# Fitting a nanobody to low molecular weight phosphotyrosine protein phosphatase

This site on a vertebrate low molecular weight phosphotyrosine protein phosphatase mixes exposed aromatic rings and oily helical side chains with polar and charged groups. A binder must cover the greasy surfaces while leaving the polar ones with partners or water.

Target sequence: MKRRVLFVCFGNTCRSPMAEAIFKKLVAERGISDQWDADSAGTSNFALGCQPDNRALGCLARHGLSSNHRGRQITKSDFMEFDYIFCMDTRNLSLLEQFSKDFVNAKAHPLLLGSLDPHEELIISDPFNGGSREYERAYEQCLRCIQAFLSTHS

Starting nanobody: QVQLQESGGGLVQAGGSLRLSCAASGRTFSTYMFGWFRQAPGKEREFVAAINSGGDYSNYADSVKGRFTISRDNAKNTVYLQMNSLKPEDTAVYYCAAVDESLILPYYEYWGQGTQVTVSS

Computed backbone of the complex, before any changes:
């Protein structure tokens, strides 16, 4: 039975598709793809049906990764079906907590992905208004957090 | 109470430009995201562009990237779609839509009536 992880940011175009791609890479490298599924979503429908931002795709490509994700908004059913829901910043978290406050029998509650960072960088900031350095930083923060997650949940 | 009204549509030759406007009334939309959608005859409505409440994020369908620009003027409660290098396949009714981004809603709350854009070859 696969455990399921959902990564969430505002638009589902930058941080969360990168985190999803990184997760899929790491489980494949560890030979545990049959134990884990991953997806990503946004708190908004900002990029409904769209591919990730070209700068996020560029960042993934520099690390040998790609994404065929199409943007979507998180739903109530995601809280019932996913075992873990990780978001990127405190604005994401506040919205998700308010959205899910009355959900009965939810499988997951939202947590900051950065809470897992051994470097203690709690917030994975939105790289949208930055350059390639900001995308690389978000990539590296997601990588550290997901590595830490998998090391404690194997 | 809340109304969105599109304007600026019309007939234009291929390669030309149009600027659509979407005027919002009935409240201030400071926490609202806006989107442009279009529907050609016999086709499903499709996403064109979106802009967040602060105006610092914008996103575009692949078919329009590099040709269309969404912008907003929060003081006027107005959103714009600048359409350059128009093609016959851009012919459609264009709709403005809005949703409060401070909430997680699975749909856009408000829609305009649409404005026709026709691109002749």
């Amino acid at each position: 039975m696969k455990r399921r992880v959902l990564f969430v940011c505002f638009g589902n175009t930058c941080r969360s598709p990168m985190a999803e791609a990184i997760f899929k890479k790491l489980v494949a490298e560890r030979g545990i793809s049959d134990q884990w599924d991953a997806d990503s979503a946004g708190t908004s429908n900002f990029a409904l049906g769209c591919q990730p931002d070209n700068r996020a795709l560029g960042c993934l490509a520099r690390h040998g990764l790609s994404s065929n994700h199409r943007g979507r908004q998180i739903t109530k059913s995601d809280f019932m079906e996913f075992d873990y829901i990780f978001c990127m910043d405190t604005r994401n978290l506040s919205l998700l907590e308010q959205f899910s406050k009355d959900f009965v029998n939810a499988k997951a509650h939202p947590l900051l992905l950065g809470s897992l960072d051994p470097h203690e960088e709690l917030i994975i900031s939105d790289p949208f208004n930055g350059g390639s350095r900001e995308y690389e930083r978000a990539y590296e923060q997601c990588l550290r957090c997901i590595q830490a997650f998998l090391s404690t949940h194997s | 109470q809340v109304q969105l009204q599109e304007s600026g549509g019309g007939l234009v030759q291929a390669g030309g430009s149009l600027r659509l406007s979407c005027a919002a009334s009935g409240r201030t939309f400071s926490t609202y995201m806006f989107g442009w959608f279009r529907q050609a005859p016999g086709k499903e409505r499709e996403f064109v562009a979106a802009i967040n409440s602060g105006g610092d994020y914008s996103n575009y369908a692949d078919s329009v990237k590099g040709r269309f620009t969404i912008s907003r003027d929060n003081a006027k409660n107005t959103v714009y779609l600048q359409m350059n290098s128009l093609k016959p396949e851009d012919t459609a009714v264009y709709y403005c839509a809005a949703v409060d981004e401070s909430l997680i809603l699975p749909y856009y709350e408000y829609w305009g009536q649409g404005t026709q854009v026709t691109v002749s070859s």

Numbering runs sequentially along each chain, without an antibody scheme. Each effect rests on a computer model's assessment of the interface, so structures and outcomes alike are predicted, not measured. Every edit is made in the nanobody, and each candidate is compared with the parent sequence, the best design so far.

## P106R

Pro106 in CDR3 grazes target Asn45 and Gln73. What happens with a long, positive arginine here?

The edit is predicted to weaken binding greatly, and no reliable pose emerges. Proline's ring may be shaping the loop.

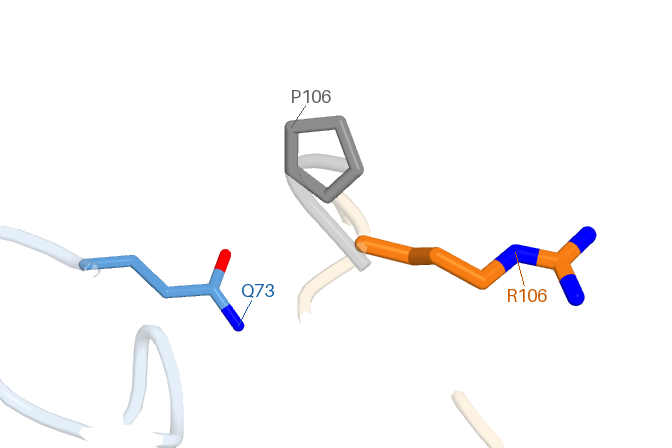
P106R near target Gln73, overlaid on the parent's pose, with the old side chain gray, the new one orange and the target blue. Each close-up shows one of several predicted models, with close polar atoms joined by dashes; the discussion ignores those that don't recur across predictions.

## A50Y/N52D

In CDR2, Ala50 rests against target Phe46, and Asn52 against target Phe10. How do a bulky ring and an acid fare?

The candidate scores far below its parent and cannot be placed with confidence. Tyrosine may crowd Phe46, or aspartate may be poorly hydrated beside Phe10.

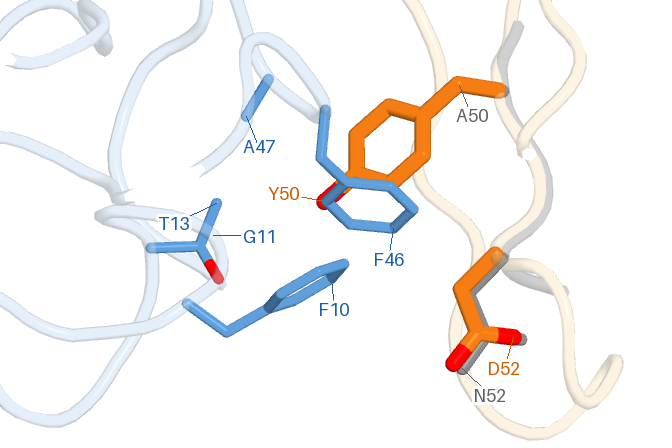
A50Y/N52D overlaid on the parent's pose, with target Phe10, Thr13 and Phe46.

## Y57K/N59L

Tyr57 in CDR2 lies against target Phe10, Phe46 and Phe128 and hydrogen-bonds to Asp126. Nearby Asn59 touches target Phe46 and Ala47. What do lysine and leucine bring?

The pair is predicted to strengthen binding and enters the parent sequence. Lys57 keeps the aromatic contacts and forms a salt bridge with Asp126, though it approaches the target's positive Arg15. Leu59 retains asparagine's neighbors. Elsewhere, binder Asp62 loses its salt bridge to target Arg70, and binder Tyr108 loosens from target Asn45. The new charge pair plausibly helps, but neither edit is tested alone.

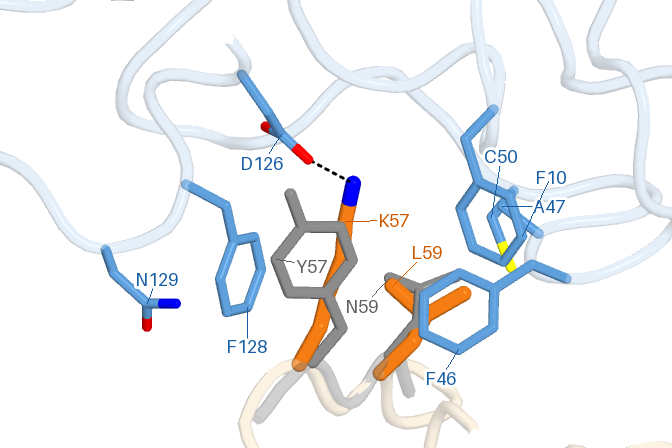
Y57K/N59L with target Phe10, Phe46, Ala47, Asp126 and Phe128.

## Y108V

Tyr108 in CDR3 now only brushes target Asn45. How does the smaller valine compare?

It is expected to make a much weaker binder, with no dependable pose. So light a contact hardly explains this; the ring may support CDR3 itself.

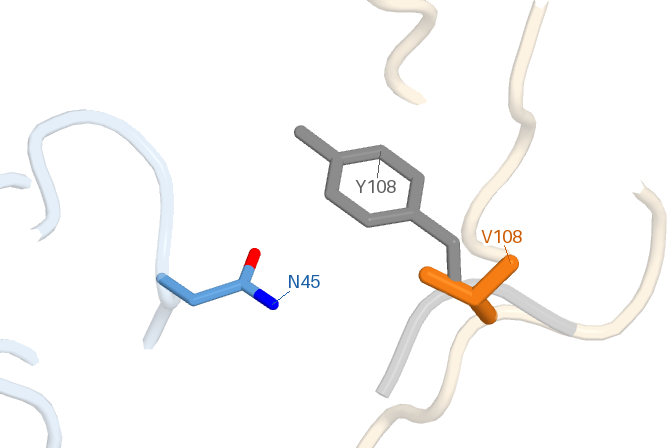
Y108V beside target Asn45, overlaid on the parent's pose.

## L103M

Leu103 in CDR3 skims target Leu95 and Gln98. Does a swap to methionine, also hydrophobic, matter?

Predicted binding weakens sharply, and the placement becomes uncertain. The contacts offer little explanation, although leucine's branched shape may help organize the loop.

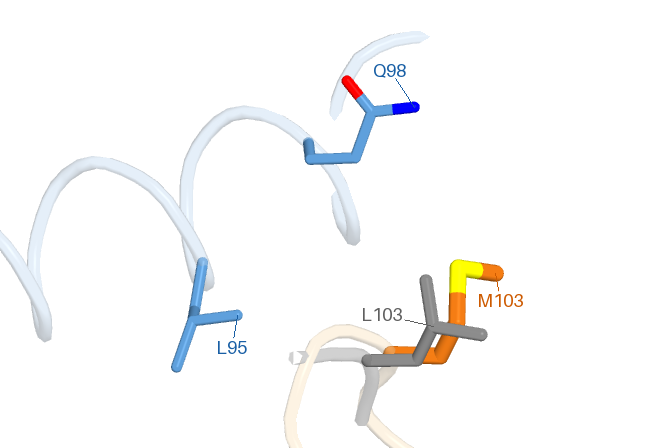
L103M with target Leu95 and Gln98.

## S58N/S102E

Ser58 in CDR2 lightly meets target Phe46 and Phe128, while Ser102 in CDR3 grazes target Leu95 and Gln98. What follows from larger polar side chains?

This candidate scores above its parent, and both edits carry forward. Asn58 keeps the same faint contacts, and Glu102 brushes only Leu95. No new bond accounts for the gain, and neither edit can claim it alone.

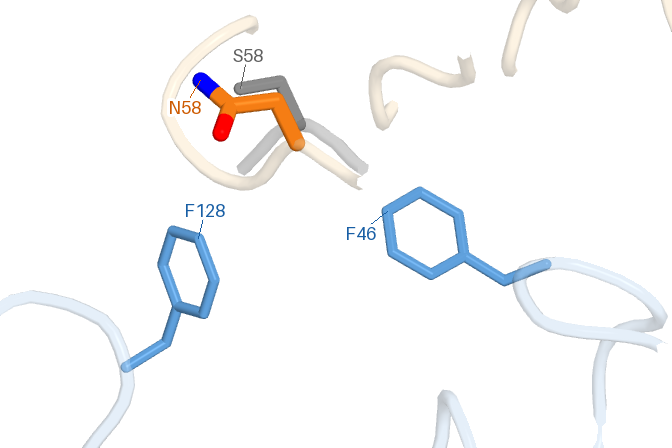
S58N with target Phe46 and Phe128.

## K57Y/E102D

Lys57 pairs with target Asp126, and Glu102 skims target Leu95. What if tyrosine returns and the acid shortens?

The combination is predicted to weaken binding. Tyr57 touches the target's aromatic rings and hydrogen-bonds to its Thr13, while Asp102 forms a salt bridge with target Arg91. Binder Met33 loses contact with target Asn45. The new bonds may not repay the lost lysine–aspartate pair, though either edit could be responsible.

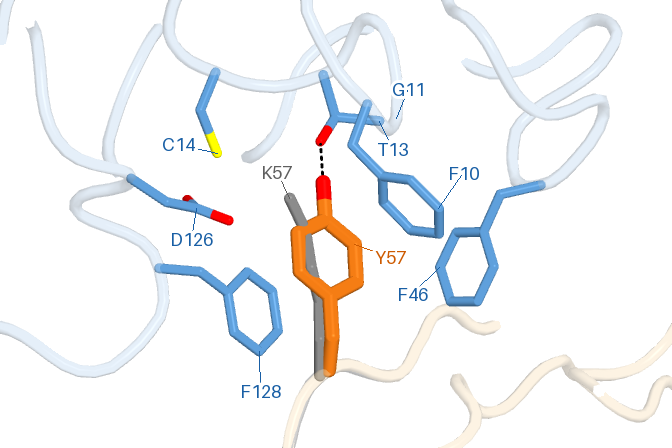
K57Y with target Phe10, Thr13, Phe46, Asp126 and Phe128.

## N58Y/Y107N

Asn58 grazes target Phe46 and Phe128, and Tyr107 in CDR3 grazes target Asn45. What comes of exchanging their side chains?

The result scores far below the parent, without a trustworthy pose. Removing a ring from CDR3 could unsettle that loop, but adding one to CDR2 might also hurt.

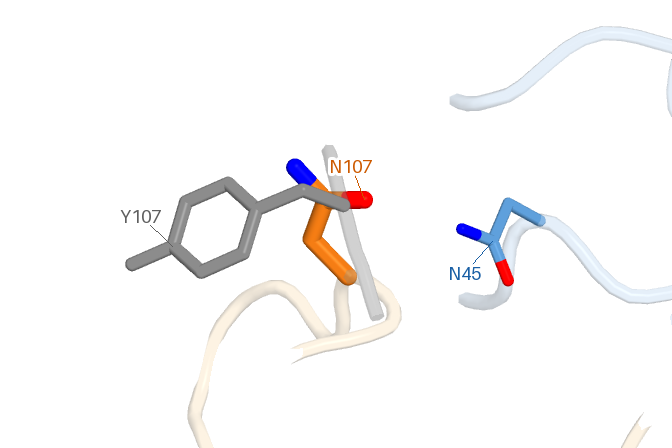
Y107N near target Asn45, overlaid on the parent's pose.

## P106D

Pro106 still brushes target Asn45 and Gln73. How does a short, negative side chain behave here?

The candidate is expected to be a far weaker binder, although Asp106 keeps both light contacts. With either charge faring badly, proline's backbone constraint looks like the important feature.

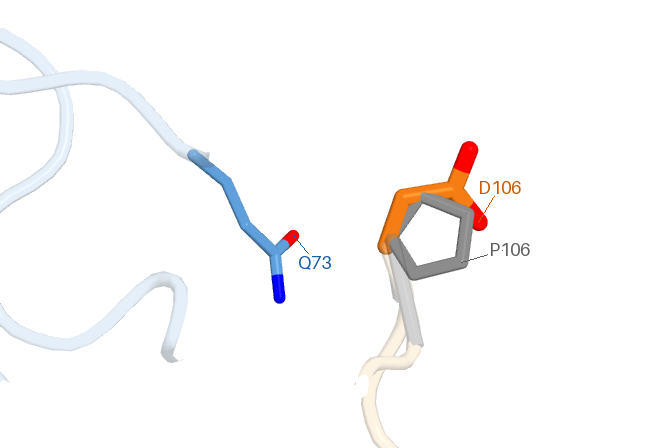
P106D with target Gln73.

## L59N

Leu59 lies against target Phe46, Ala47 and Cys50. What does restoring asparagine do?

The reversion is predicted to strengthen binding and joins the parent sequence. Asn59 keeps Phe46 and Ala47 as neighbors and hydrogen-bonds to the Phe46 backbone, which leucine's side chain cannot do. Binder Asp62 regains target Arg70, while binder Ile104 and Tyr108 settle against target Leu96 and Asn45, respectively. Lys57 draws away from the target's Phe10 and Arg15.

A polar anchor seems to suit this spot, which suggests that lysine drove the earlier Y57K/N59L gain.

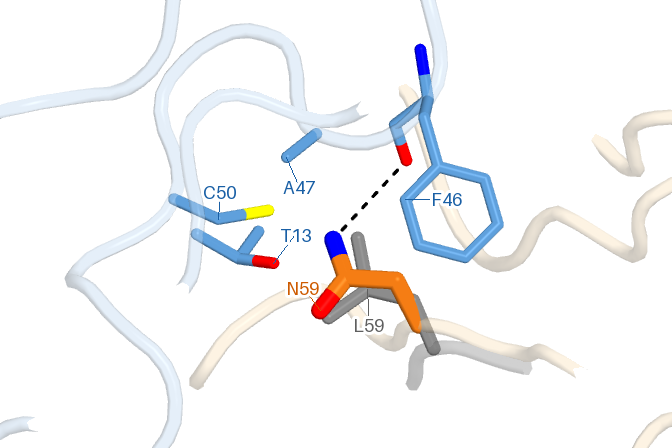
L59N with target Thr13, Phe46, Ala47 and Cys50.

## N58P/E102Q

Asn58 skims target Phe46 and Phe128, and Glu102 skims target Leu95. What happens when one stiffens and the other loses its charge?

The candidate scores far below its parent, and its pose is unresolved. Proline might distort the backbone between binder Lys57 and Asn59, but the lost charge could also contribute.

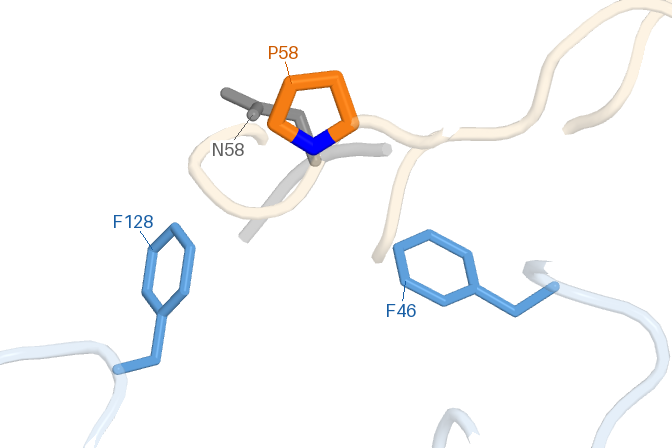
N58P with target Phe46 and Phe128.

## D56Y/N58R

Asp56 in CDR2 makes backbone and side-chain hydrogen bonds with target Asn129, while Asn58 brushes target Phe46 and Phe128. How do tyrosine and arginine compare?

Together they are predicted to weaken binding. Tyr56 leans on Asn129 without hydrogen bonding, and Arg58 adds no firm contact. Binder Lys57 nears target Arg15 again, and the bridge from binder Asp62 to target Arg70 disappears. Lost polar bonds are a plausible cause.

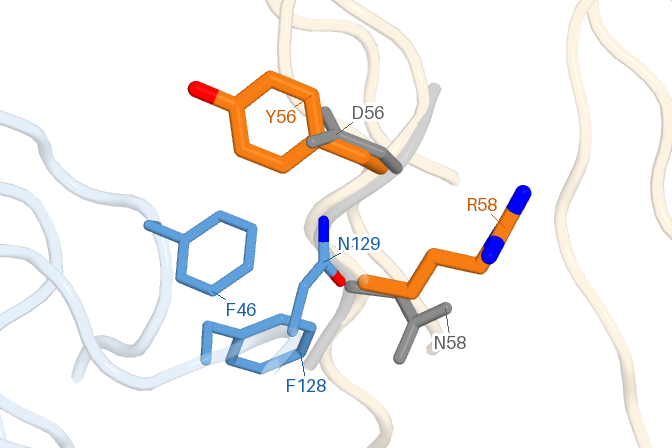
D56Y/N58R with target Phe46, Phe128 and Asn129.

## Y107R

Tyr107 has only a glancing contact with target Asn45. What does arginine make of this position?

A much weaker binder is expected. Arg107 brushes target Asn45 and Gln73, but the wider interface shifts. Binder Met33 trades target Ser44 and Asn45 for Phe10, which binder Asn52 leaves, and CDR3 picks up other contacts. Both candidates lacking Tyr107 fare badly, suggesting that its ring helps position the loops.

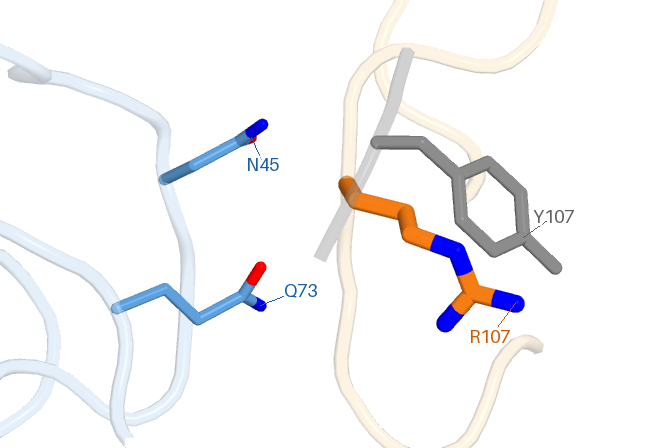
Y107R with target Asn45 and Gln73, the old binder overlaid on the new pose.

## D56T

Asp56 holds target Asn129 through backbone and side-chain hydrogen bonds. What changes with a small, neutral threonine?

The candidate scores about level with the parent sequence, which stays in place. Thr56 retains only the backbone bond, and binder Lys57 approaches target Phe10 and Arg15. The acid appears dispensable; the backbone bond, absent with tyrosine, may matter more.

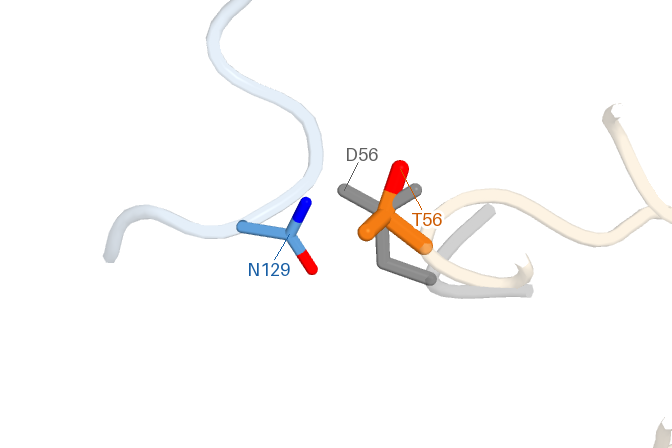
D56T with target Asn129.

## N52P/D56A

Asn52 contacts target Phe10, and Asp56 bonds to target Asn129. How does CDR2 respond to proline and alanine?

The pair is predicted to weaken binding severely, leaving no credible pose. Since threonine can replace Asp56, distortion by proline is a reasonable suspicion, though alanine is untested alone.

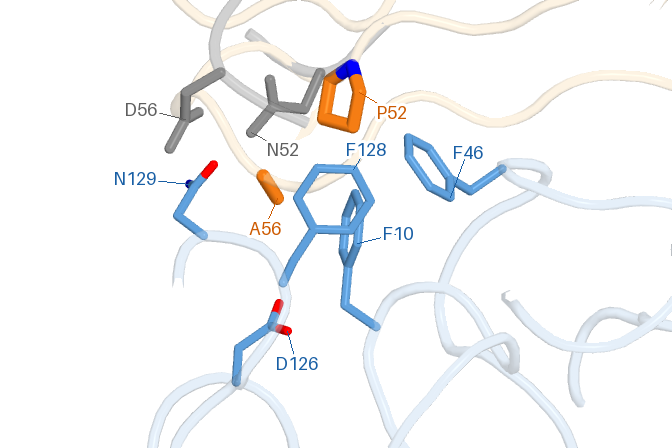
N52P/D56A overlaid on the parent's pose, with target Phe10, Phe46 and Asn129.

## What this target asks of a binder

The best design carries Y57K, S58N and S102E. It scores far above the starting nanobody and has a confidently predicted interface.

Final sequence: QVQLQESGGGLVQAGGSLRLSCAASGRTFSTYMFGWFRQAPGKEREFVAAINSGGDKNNYADSVKGRFTISRDNAKNTVYLQMNSLKPEDTAVYYCAAVDEELILPYYEYWGQGTQVTVSS

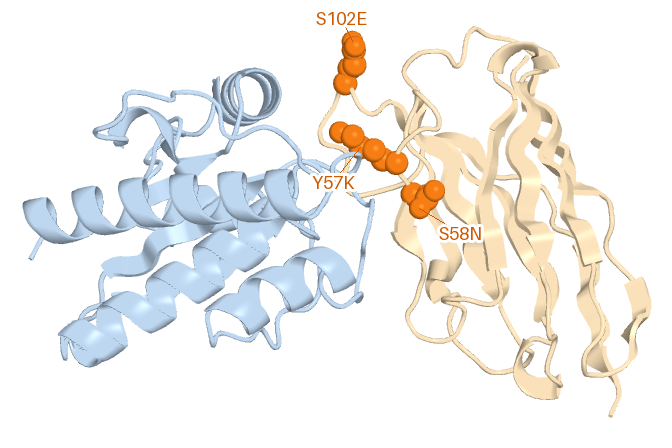
The final complex, with the target pale blue, the binder pale orange and side chains that differ from the start as orange spheres.

The predictions favor a CDR2 that combines aromatic contact with well-placed polar groups. Lys57 lies along target Phe46 and Phe128 and pairs with Asp126, while Asn59 bonds to the Phe46 backbone. Position 56 accepts aspartate or threonine, both keeping a backbone bond to target Asn129. Binder Asn58 and Glu102 are favored as a pair, for unclear reasons.

Other modelled anchors were never edited. Hydrophobic Ile104 sits among target Ile74, Leu95, Leu96 and Phe99, and Leu105 makes a backbone bond with target Gln73. Binder Met33 covers target Phe46, Glu101 touches target Phe10, and Asp62 pairs with target Arg70.

The predictions argue against replacing binder Leu103, Pro106, Tyr107 or Tyr108, however lightly they meet the target. With less certainty, because those edits came in pairs, they also disfavor bulk at position 50, an acid at 52 and proline at 52 or 58.